Side-chain swaps in a minibinder against a RelE/ParE family toxin

The surface covered by the binder was formed by two helices of the target, together with a short strand and the loop leading into it. It was rich in aspartate and glutamate toward one end, and in alanine, leucine and proline toward the other. The target was a RelE/ParE family toxin of a type II toxin-antitoxin system from Hyphomicrobiaceae, and the binder was a helical protein of 92 residues. All structures and outcomes described here were computed, and none was measured.

Target sequence: MSTKLPPLGPKSLRLTHKAEADFDDIIDYIDSEAGDDTAQRFADALDAELAKLALLGHGGVSREALSPGLRLTVFGNYSIYFRLTDDETIIVRILHGARDIAQIPFGDET

Starting binder sequence: MSRRRIIRREARRLARQAVTELVRLLFEGDFERIEEIIEYYQEIVEIIREEGVGDDPRSRRIERLFDEIREAMDREDPRELAYEIFEEFFRA

In silico complex, binder last:
Amino acid sequence: MSTKLPPLGPKSLRLTHKAEADFDDIIDYIDSEAGDDTAQRFADALDAELAKLALLGHGGVSREALSPGLRLTVFGNYSIYFRLTDDETIIVRILHGARDIAQIPFGDET
Amino acid sequence: MSRRRIIRREARRLARQAVTELVRLLFEGDFERIEEIIEYYQEIVEIIREEGVGDDPRSRRIERLFDEIREAMDREDPRELAYEIFEEFFRA
Repeated sequence: MSTKLPPLGPKSLRLTHKAEADFDDIIDYIDSEAGDDTAQRFADALDAELAKLALLGHGGVSREALSPGLRLTVFGNYSIYFRLTDDETIIVRILHGARDIAQIPFGDET
Repeated sequence: MSRRRIIRREARRLARQAVTELVRLLFEGDFERIEEIIEYYQEIVEIIREEGVGDDPRSRRIERLFDEIREAMDREDPRELAYEIFEEFFRA
């Protein structure tokens, strides 16, 4: 793992359909548990984190064993699984950290 | 889902799209594309504002972003400003 950040070289940000659904499910859950204001603040914070992955080239840690090229970063209680191509940061899934991921397919890029 | 919640979700997604696209294009120096993208986003911001109930701070943040991007295009080294614009966008 490199301790040196790459030069600023921002990429496009894309969420897969499953990642968008993951995002919405998380916000709905927080709204039901802690109310609208808390859910909206979390949504803004999560969006900021996703944008940082695209713009600052955050690398996360490799999870190659789960799927080729897969990377992981943590935000609060959630794991953000993503890939980096030359042009894109692709958010693959956003999953609660306690979730059993052994059966989750990470190859869906759409 | 209520109409207000849908509009807020759309504004949030728009903000994420706008900041990442515009900051990237500013870094790359693609100024013609920036102007096209700002015009596109401005139309959407106005639709969200007209359809929303009450004031949405994300729409105002996006419009400030447009101003900052346009000012940065007139500077000699917009790449450093791109970085600052990104950080300030989420600080507010």

Each design added several swaps to the best binder so far, called the reference, and was compared with it. The starting binder was the first reference.

The first design made T20V/R24K in binder helix 1. Thr20 had rested on target Ala51, while Arg24 had lain against target Pro10 and Lys11 and hydrogen-bonded to Ser12. This design was a better predicted binder and became the reference. Val20 reached target Leu13 as well as Ala51, and Lys24 kept the loop contacts without the hydrogen bond. Trading threonine's hydroxyl for a methyl group probably suited this nonpolar spot, although neither swap was tested alone.

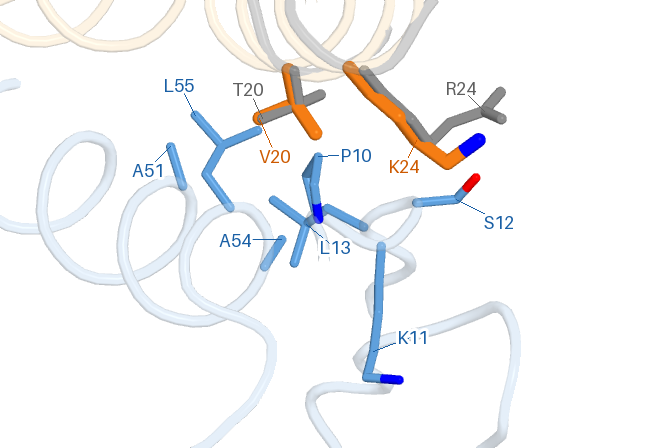
T20V and R24K near target Pro10, Lys11, Ser12, Leu13 and Ala51, with old side chains in gray, new ones in orange and target residues in blue. These views use one predicted model apiece and draw its polar contacts as dashes; the discussion ignores those that don't recur across predictions.

R9I/R16K replaced two arginines of the same helix. Arg9 had formed a salt bridge with target Asp24, and Arg16 had bridged target Glu20 and Asp47 while lying across Leu13 and Leu15. The predicted loss was large. The binder could no longer be placed reliably, so its new contacts were unknown. Isoleucine has no charge and lysine lacks arginine's broad guanidinium group, so either swap may have weakened pairing with the acidic surface.

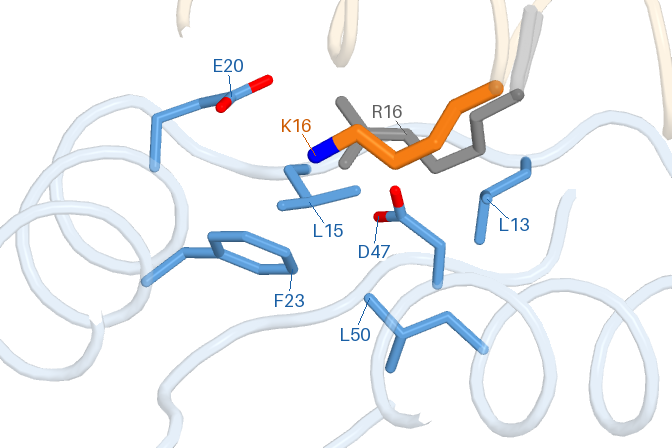
R16K among target Leu13, Leu15, Glu20 and Asp47.

F27Y/R61K/F90V spanned three binder helices. Phe27 had touched target Pro10, Arg61 had paired with target Asp44, and Phe90 had covered target Asp47, Ala48 and Ala51. The design ranked higher, and all three swaps passed into the reference. Tyr27 stayed on Pro10, Lys61 made no lasting contact, and Val90 touched only Ala48. A smaller side chain at position 90 may have fitted better against the target helix, but the contacts alone did not explain the gain.

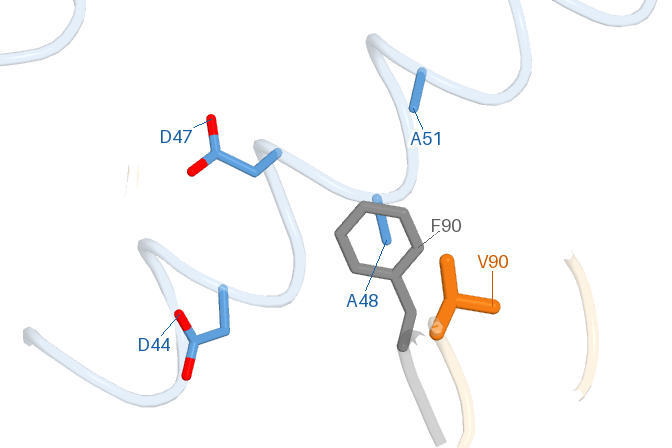
F90V beside target Asp47, Ala48 and Ala51.

In R5K/R33K, binder Arg5 had only grazed target Asp28, and Arg33 of helix 2 had no persistent partner on the target. Predicted binding was about the same, and the reference was retained. Lys5 formed a salt bridge with target Asp31, and binder Arg9 gained one with target Asp28. Such additional charge pairs may have been too exposed to water to add much.

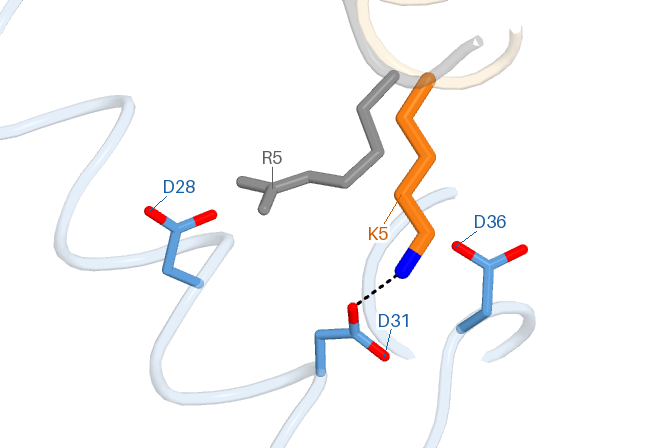
R5K with target Asp28, Asp31 and Asp36.

E80D/Y83W/F86Y altered binder helix 4. Glu80 had made no lasting contact, Tyr83 had leaned on target Leu55 and hydrogen-bonded to its backbone, and Phe86 had sat on target Ala51, Lys52 and Leu55. The design ranked about level with the reference and was not adopted. Trp83 lay against target Leu5, Lys52 and Leu56 instead, while Tyr86 exchanged the Ala51 contact for a hydrogen bond to the backbone of target Ala48. The contacts gained and lost may have roughly cancelled.

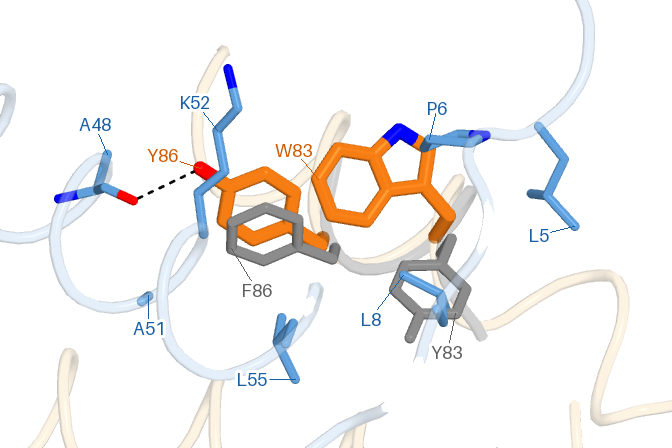
Y83W and F86Y near target Leu5, Ala48, Lys52 and Leu55.

R58N/E87R changed binder Arg58, which had hydrogen-bonded to target Gln40 and paired with Asp44, and binder Glu87, which had no stable target contact. The predicted effect was negative. Neither new residue engaged the target, and binder Tyr83 lost its hydrogen bond, although binder Arg9 and Arg12 picked up contacts. Losing the charged partner of Asp44 was a plausible cause, but the charge reversal at position 87 could also have contributed.

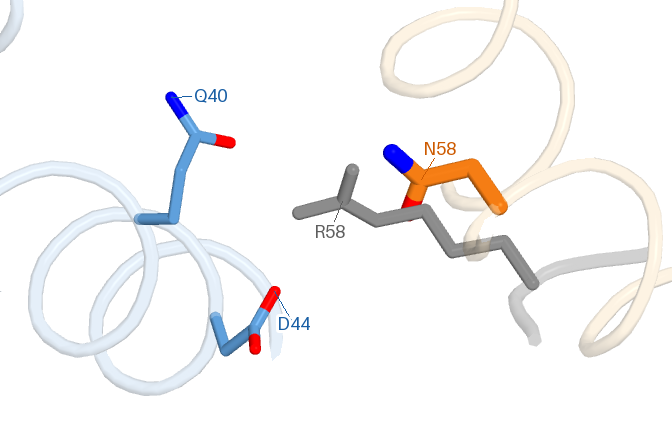
R58N opposite target Gln40 and Asp44.

R9H/R12V/K24L returned to binder helix 1. Arg9 had paired with target Asp24, Arg12 had stretched over target Phe23 and Ala43 to a salt bridge with Asp47, and Lys24 had touched target Pro10 and Lys11. The result was a much poorer predicted binder, for which no dependable bound arrangement emerged. Removing two arginines from the acidic patch seemed the likeliest reason, though the effect of Leu24 could not be separated.

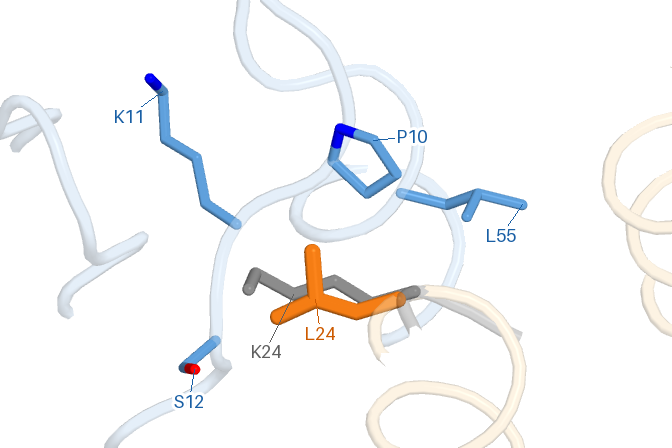
K24L next to target Pro10, Lys11 and Ser12.

In R79V/F86Y/V90F, binder Arg79 had no regular target partner, Phe86 had covered target Ala51, Lys52 and Leu55, and Val90 had touched target Ala48. The design ranked far lower. Tyr86 hydrogen-bonded to the Ala48 backbone and Phe90 regained target Asp47 and Ala51, but binder Tyr83 lost its hold on Leu55. Since Tyr86 had been tolerated in an earlier design with Val90, two large neighboring rings may have crowded helix 4. An effect of Val79 was also possible.

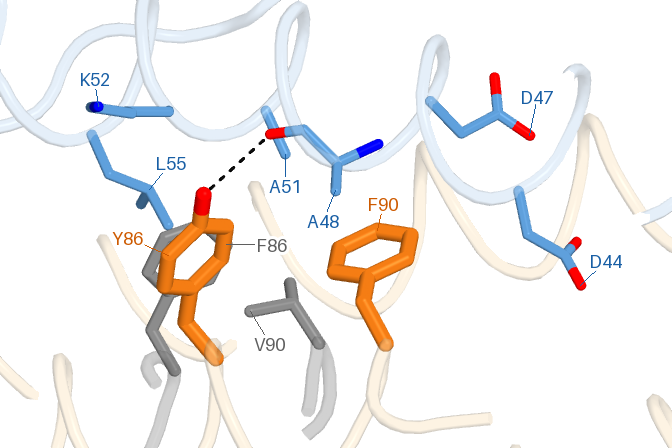
F86Y and V90F over target Asp47, Ala48, Ala51, Lys52 and Leu55.

R16Q/E28D/F86Y combined the same swap at Phe86 with two in helix 1. Binder Arg16 had linked target Glu20 and Asp47 beside Leu13 and Leu15, and binder Glu28 had brushed target Pro10. This design was predicted to bind much more weakly, and its position on the target was uncertain. Both designs that replaced Arg16 had now fared this way, suggesting that the site needed arginine's shape as well as its charge, although each carried other swaps.

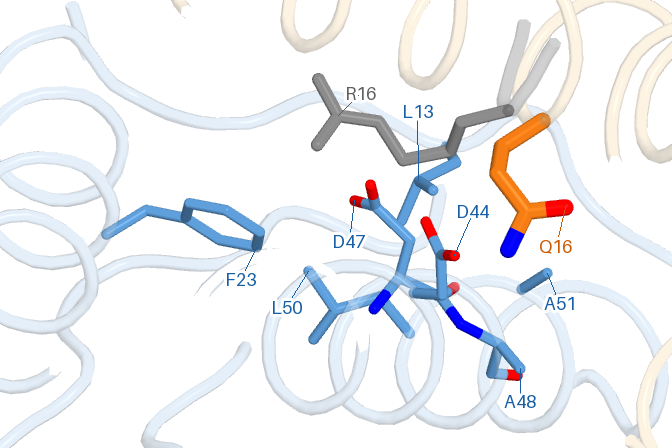
R16Q with target Leu13, Phe23, Asp47 and Leu50.

A15K/E87R placed positive charges at binder Ala15 and Glu87, neither of which had been in steady contact with the target. The outcome was a predicted loss. Lys15 only just reached target Asp44, Arg87 found no partner, and binder Arg8 slipped off target Gln40. Extra positive charge was apparently not helpful in itself. E87R had now appeared in two lower-ranked designs, which cast suspicion on it without isolating it.

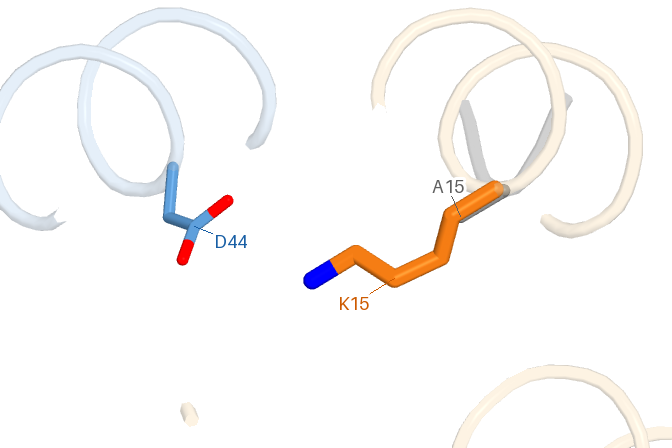
A15K near target Asp44.

R5K/E68I changed binder Arg5, which had lightly touched target Asp28, and Glu68 of helix 3, which had no lasting target contact. The predicted effect was strongly negative. Lys5 again paired with target Asp31 and Ile68 did not engage the target, so the contacts offered no explanation. Because R5K had been tolerated earlier, E68I was the likelier cause, perhaps through an effect on the binder's own fold.

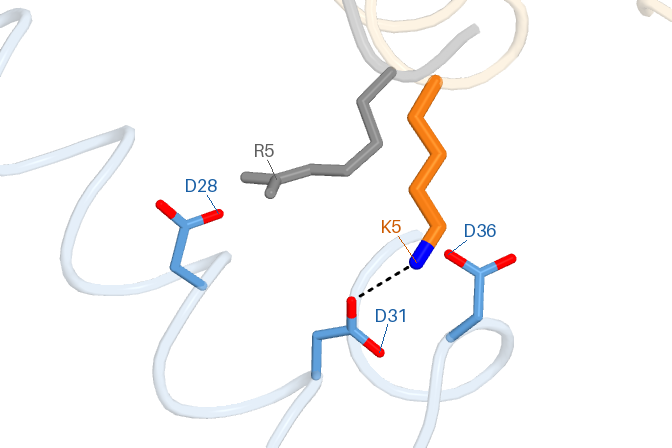
R5K alongside target Asp28, Asp31 and Asp36.

Y27H/F86M exchanged two aromatic residues of the binder, Tyr27 on target Pro10 and Phe86 on target Ala51, Lys52 and Leu55. The design was a far poorer predicted binder. His27 still touched Pro10, whereas Met86 kept Lys52 and Leu55 but lost Ala51. Contacts also shifted at binder Arg8 and Arg9. A flexible methionine and a smaller, more polar histidine may have covered these nonpolar surfaces less well.

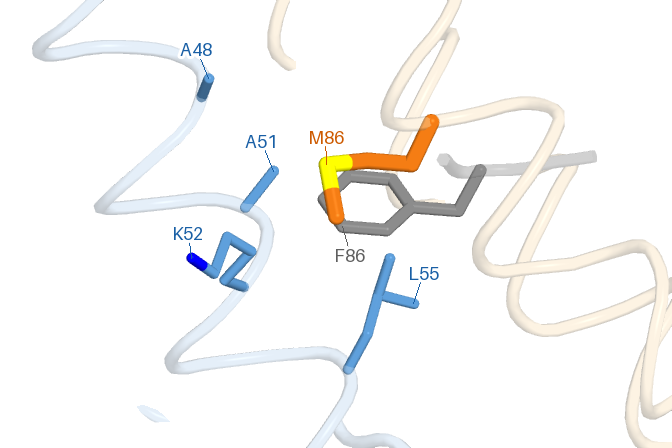
F86M beside target Ala51, Lys52 and Leu55.

In R13K/R79K, binder Arg13 had formed salt bridges with target Glu20 and Asp24, and binder Arg79 had made no persistent contact. The ranking was essentially unchanged, and the reference stood. Lys13 preserved the salt bridges and Lys79 stayed unengaged, suggesting that either basic side chain could serve at position 13.

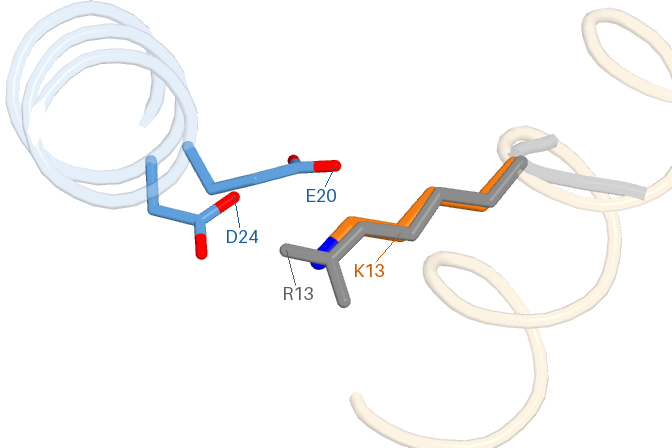
R13K facing target Glu20 and Asp24.

R8F/K24R/Y27A altered both ends of binder helix 1. Arg8 had paired with target Asp36 and touched Gln40, Lys24 had lain on target Pro10 and Lys11, and Tyr27 had rested on Pro10. The design was predicted to bind more weakly. Arg24 kept the loop contacts, but Phe8 scarcely reached Gln40 and Ala27 scarcely reached Pro10. Aromatic rings stack well on proline, so uncovering Pro10 may have been costly, as may placing phenylalanine among polar residues.

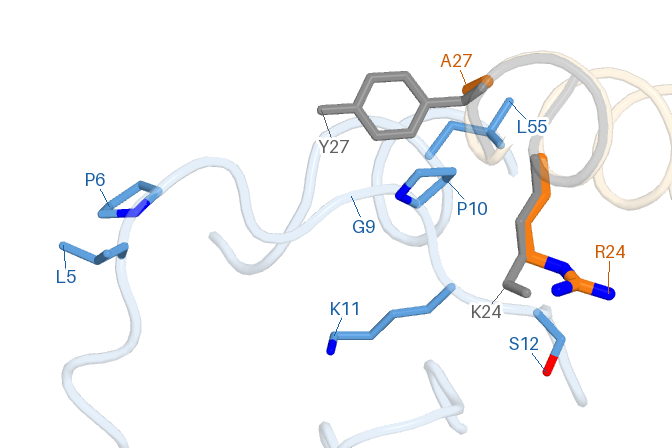
K24R and Y27A around target Pro10, Lys11 and Ser12.

R12K/E80Q replaced binder Arg12, which had lain on target Phe23 and Ala43 and paired with Asp47, and binder Glu80, which had no stable partner on the target. A large predicted loss followed. Lys12 gave up all of those contacts and hydrogen-bonded to target Gln40 instead, while Gln80 made no lasting contact. Together with the earlier valine result, this suggested that position 12 depended on arginine's reach and flat head group, beyond its charge.

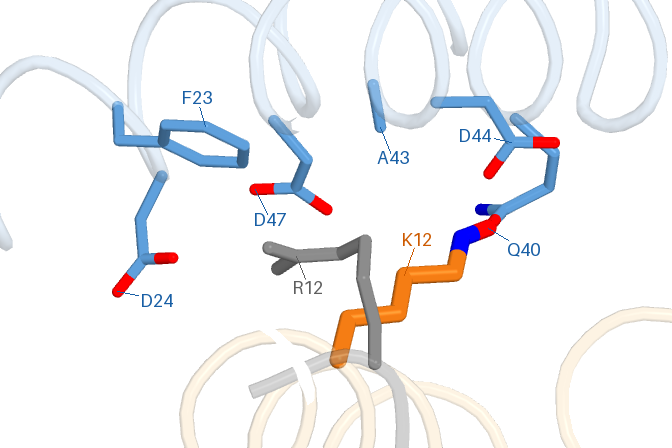
R12K among target Phe23, Gln40, Ala43 and Asp47.

In R8S/E28Q, binder Arg8 had engaged target Asp36 and Gln40, and binder Glu28 had skimmed target Pro10. The predicted effect was about neutral, and the swaps were not kept. Ser8 hydrogen-bonded to Gln40, Gln28 still skimmed Pro10, and binder Lys24 gained a hydrogen bond to target Ser12. The salt bridge to Asp36 therefore appeared dispensable, or at least replaceable by these bonds.

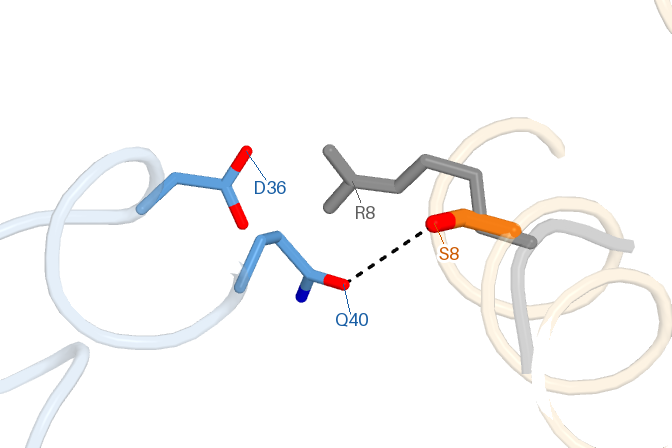
R8S with target Asp36 and Gln40.

The best design overall was the third, which carried T20V/R24K/F27Y/R61K/F90V relative to the start. It ranked far higher than the starting binder, and its interface was predicted with confidence.

Final binder sequence: MSRRRIIRREARRLARQAVVELVKLLYEGDFERIEEIIEYYQEIVEIIREEGVGDDPRSRKIERLFDEIREAMDREDPRELAYEIFEEFVRA

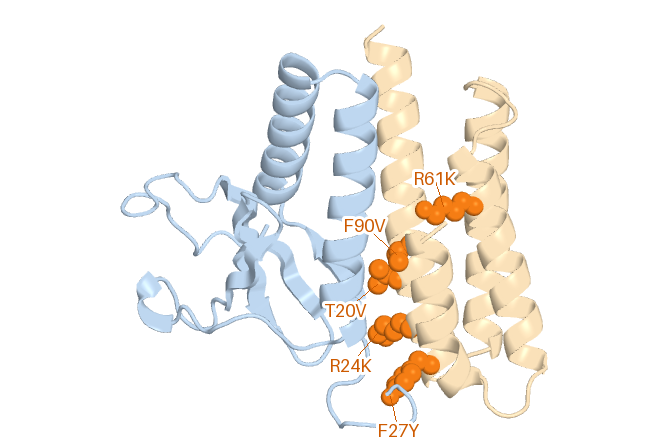
The whole final complex, with the target in pale blue, the binder in pale orange and the side chains that differ from the start as orange spheres.

Against the acidic part of this target, the predictions favored a row of basic residues on binder helix 1. Arginine was preferred at positions 12 and 16, where it could lie on nonpolar side chains while pairing with target Asp47 and, from position 16, Glu20. Position 13 accepted lysine and position 8 accepted serine. Binder Arg9 opposite target Asp24, and binder Arg58 opposite target Gln40 and Asp44, also appeared worth keeping.

Against the nonpolar part, the predictions favored valine at binder position 20 over target Leu13 and Ala51, with binder Lys24 and Tyr27 on target Pro10. Binder Val23, Tyr83 and Phe86 gathered around target Leu55, and a small Val90 met target Ala48. Tryptophan at 83 and tyrosine at 86 were tolerated together. Designs ranked lower when they replaced binder Arg12 or Arg16, gave up the large rings at 27 or 86, combined Tyr86 with Phe90, or carried E68I or E87R away from the contact surface. Because every design changed several residues, these preferences for individual positions remain inferences.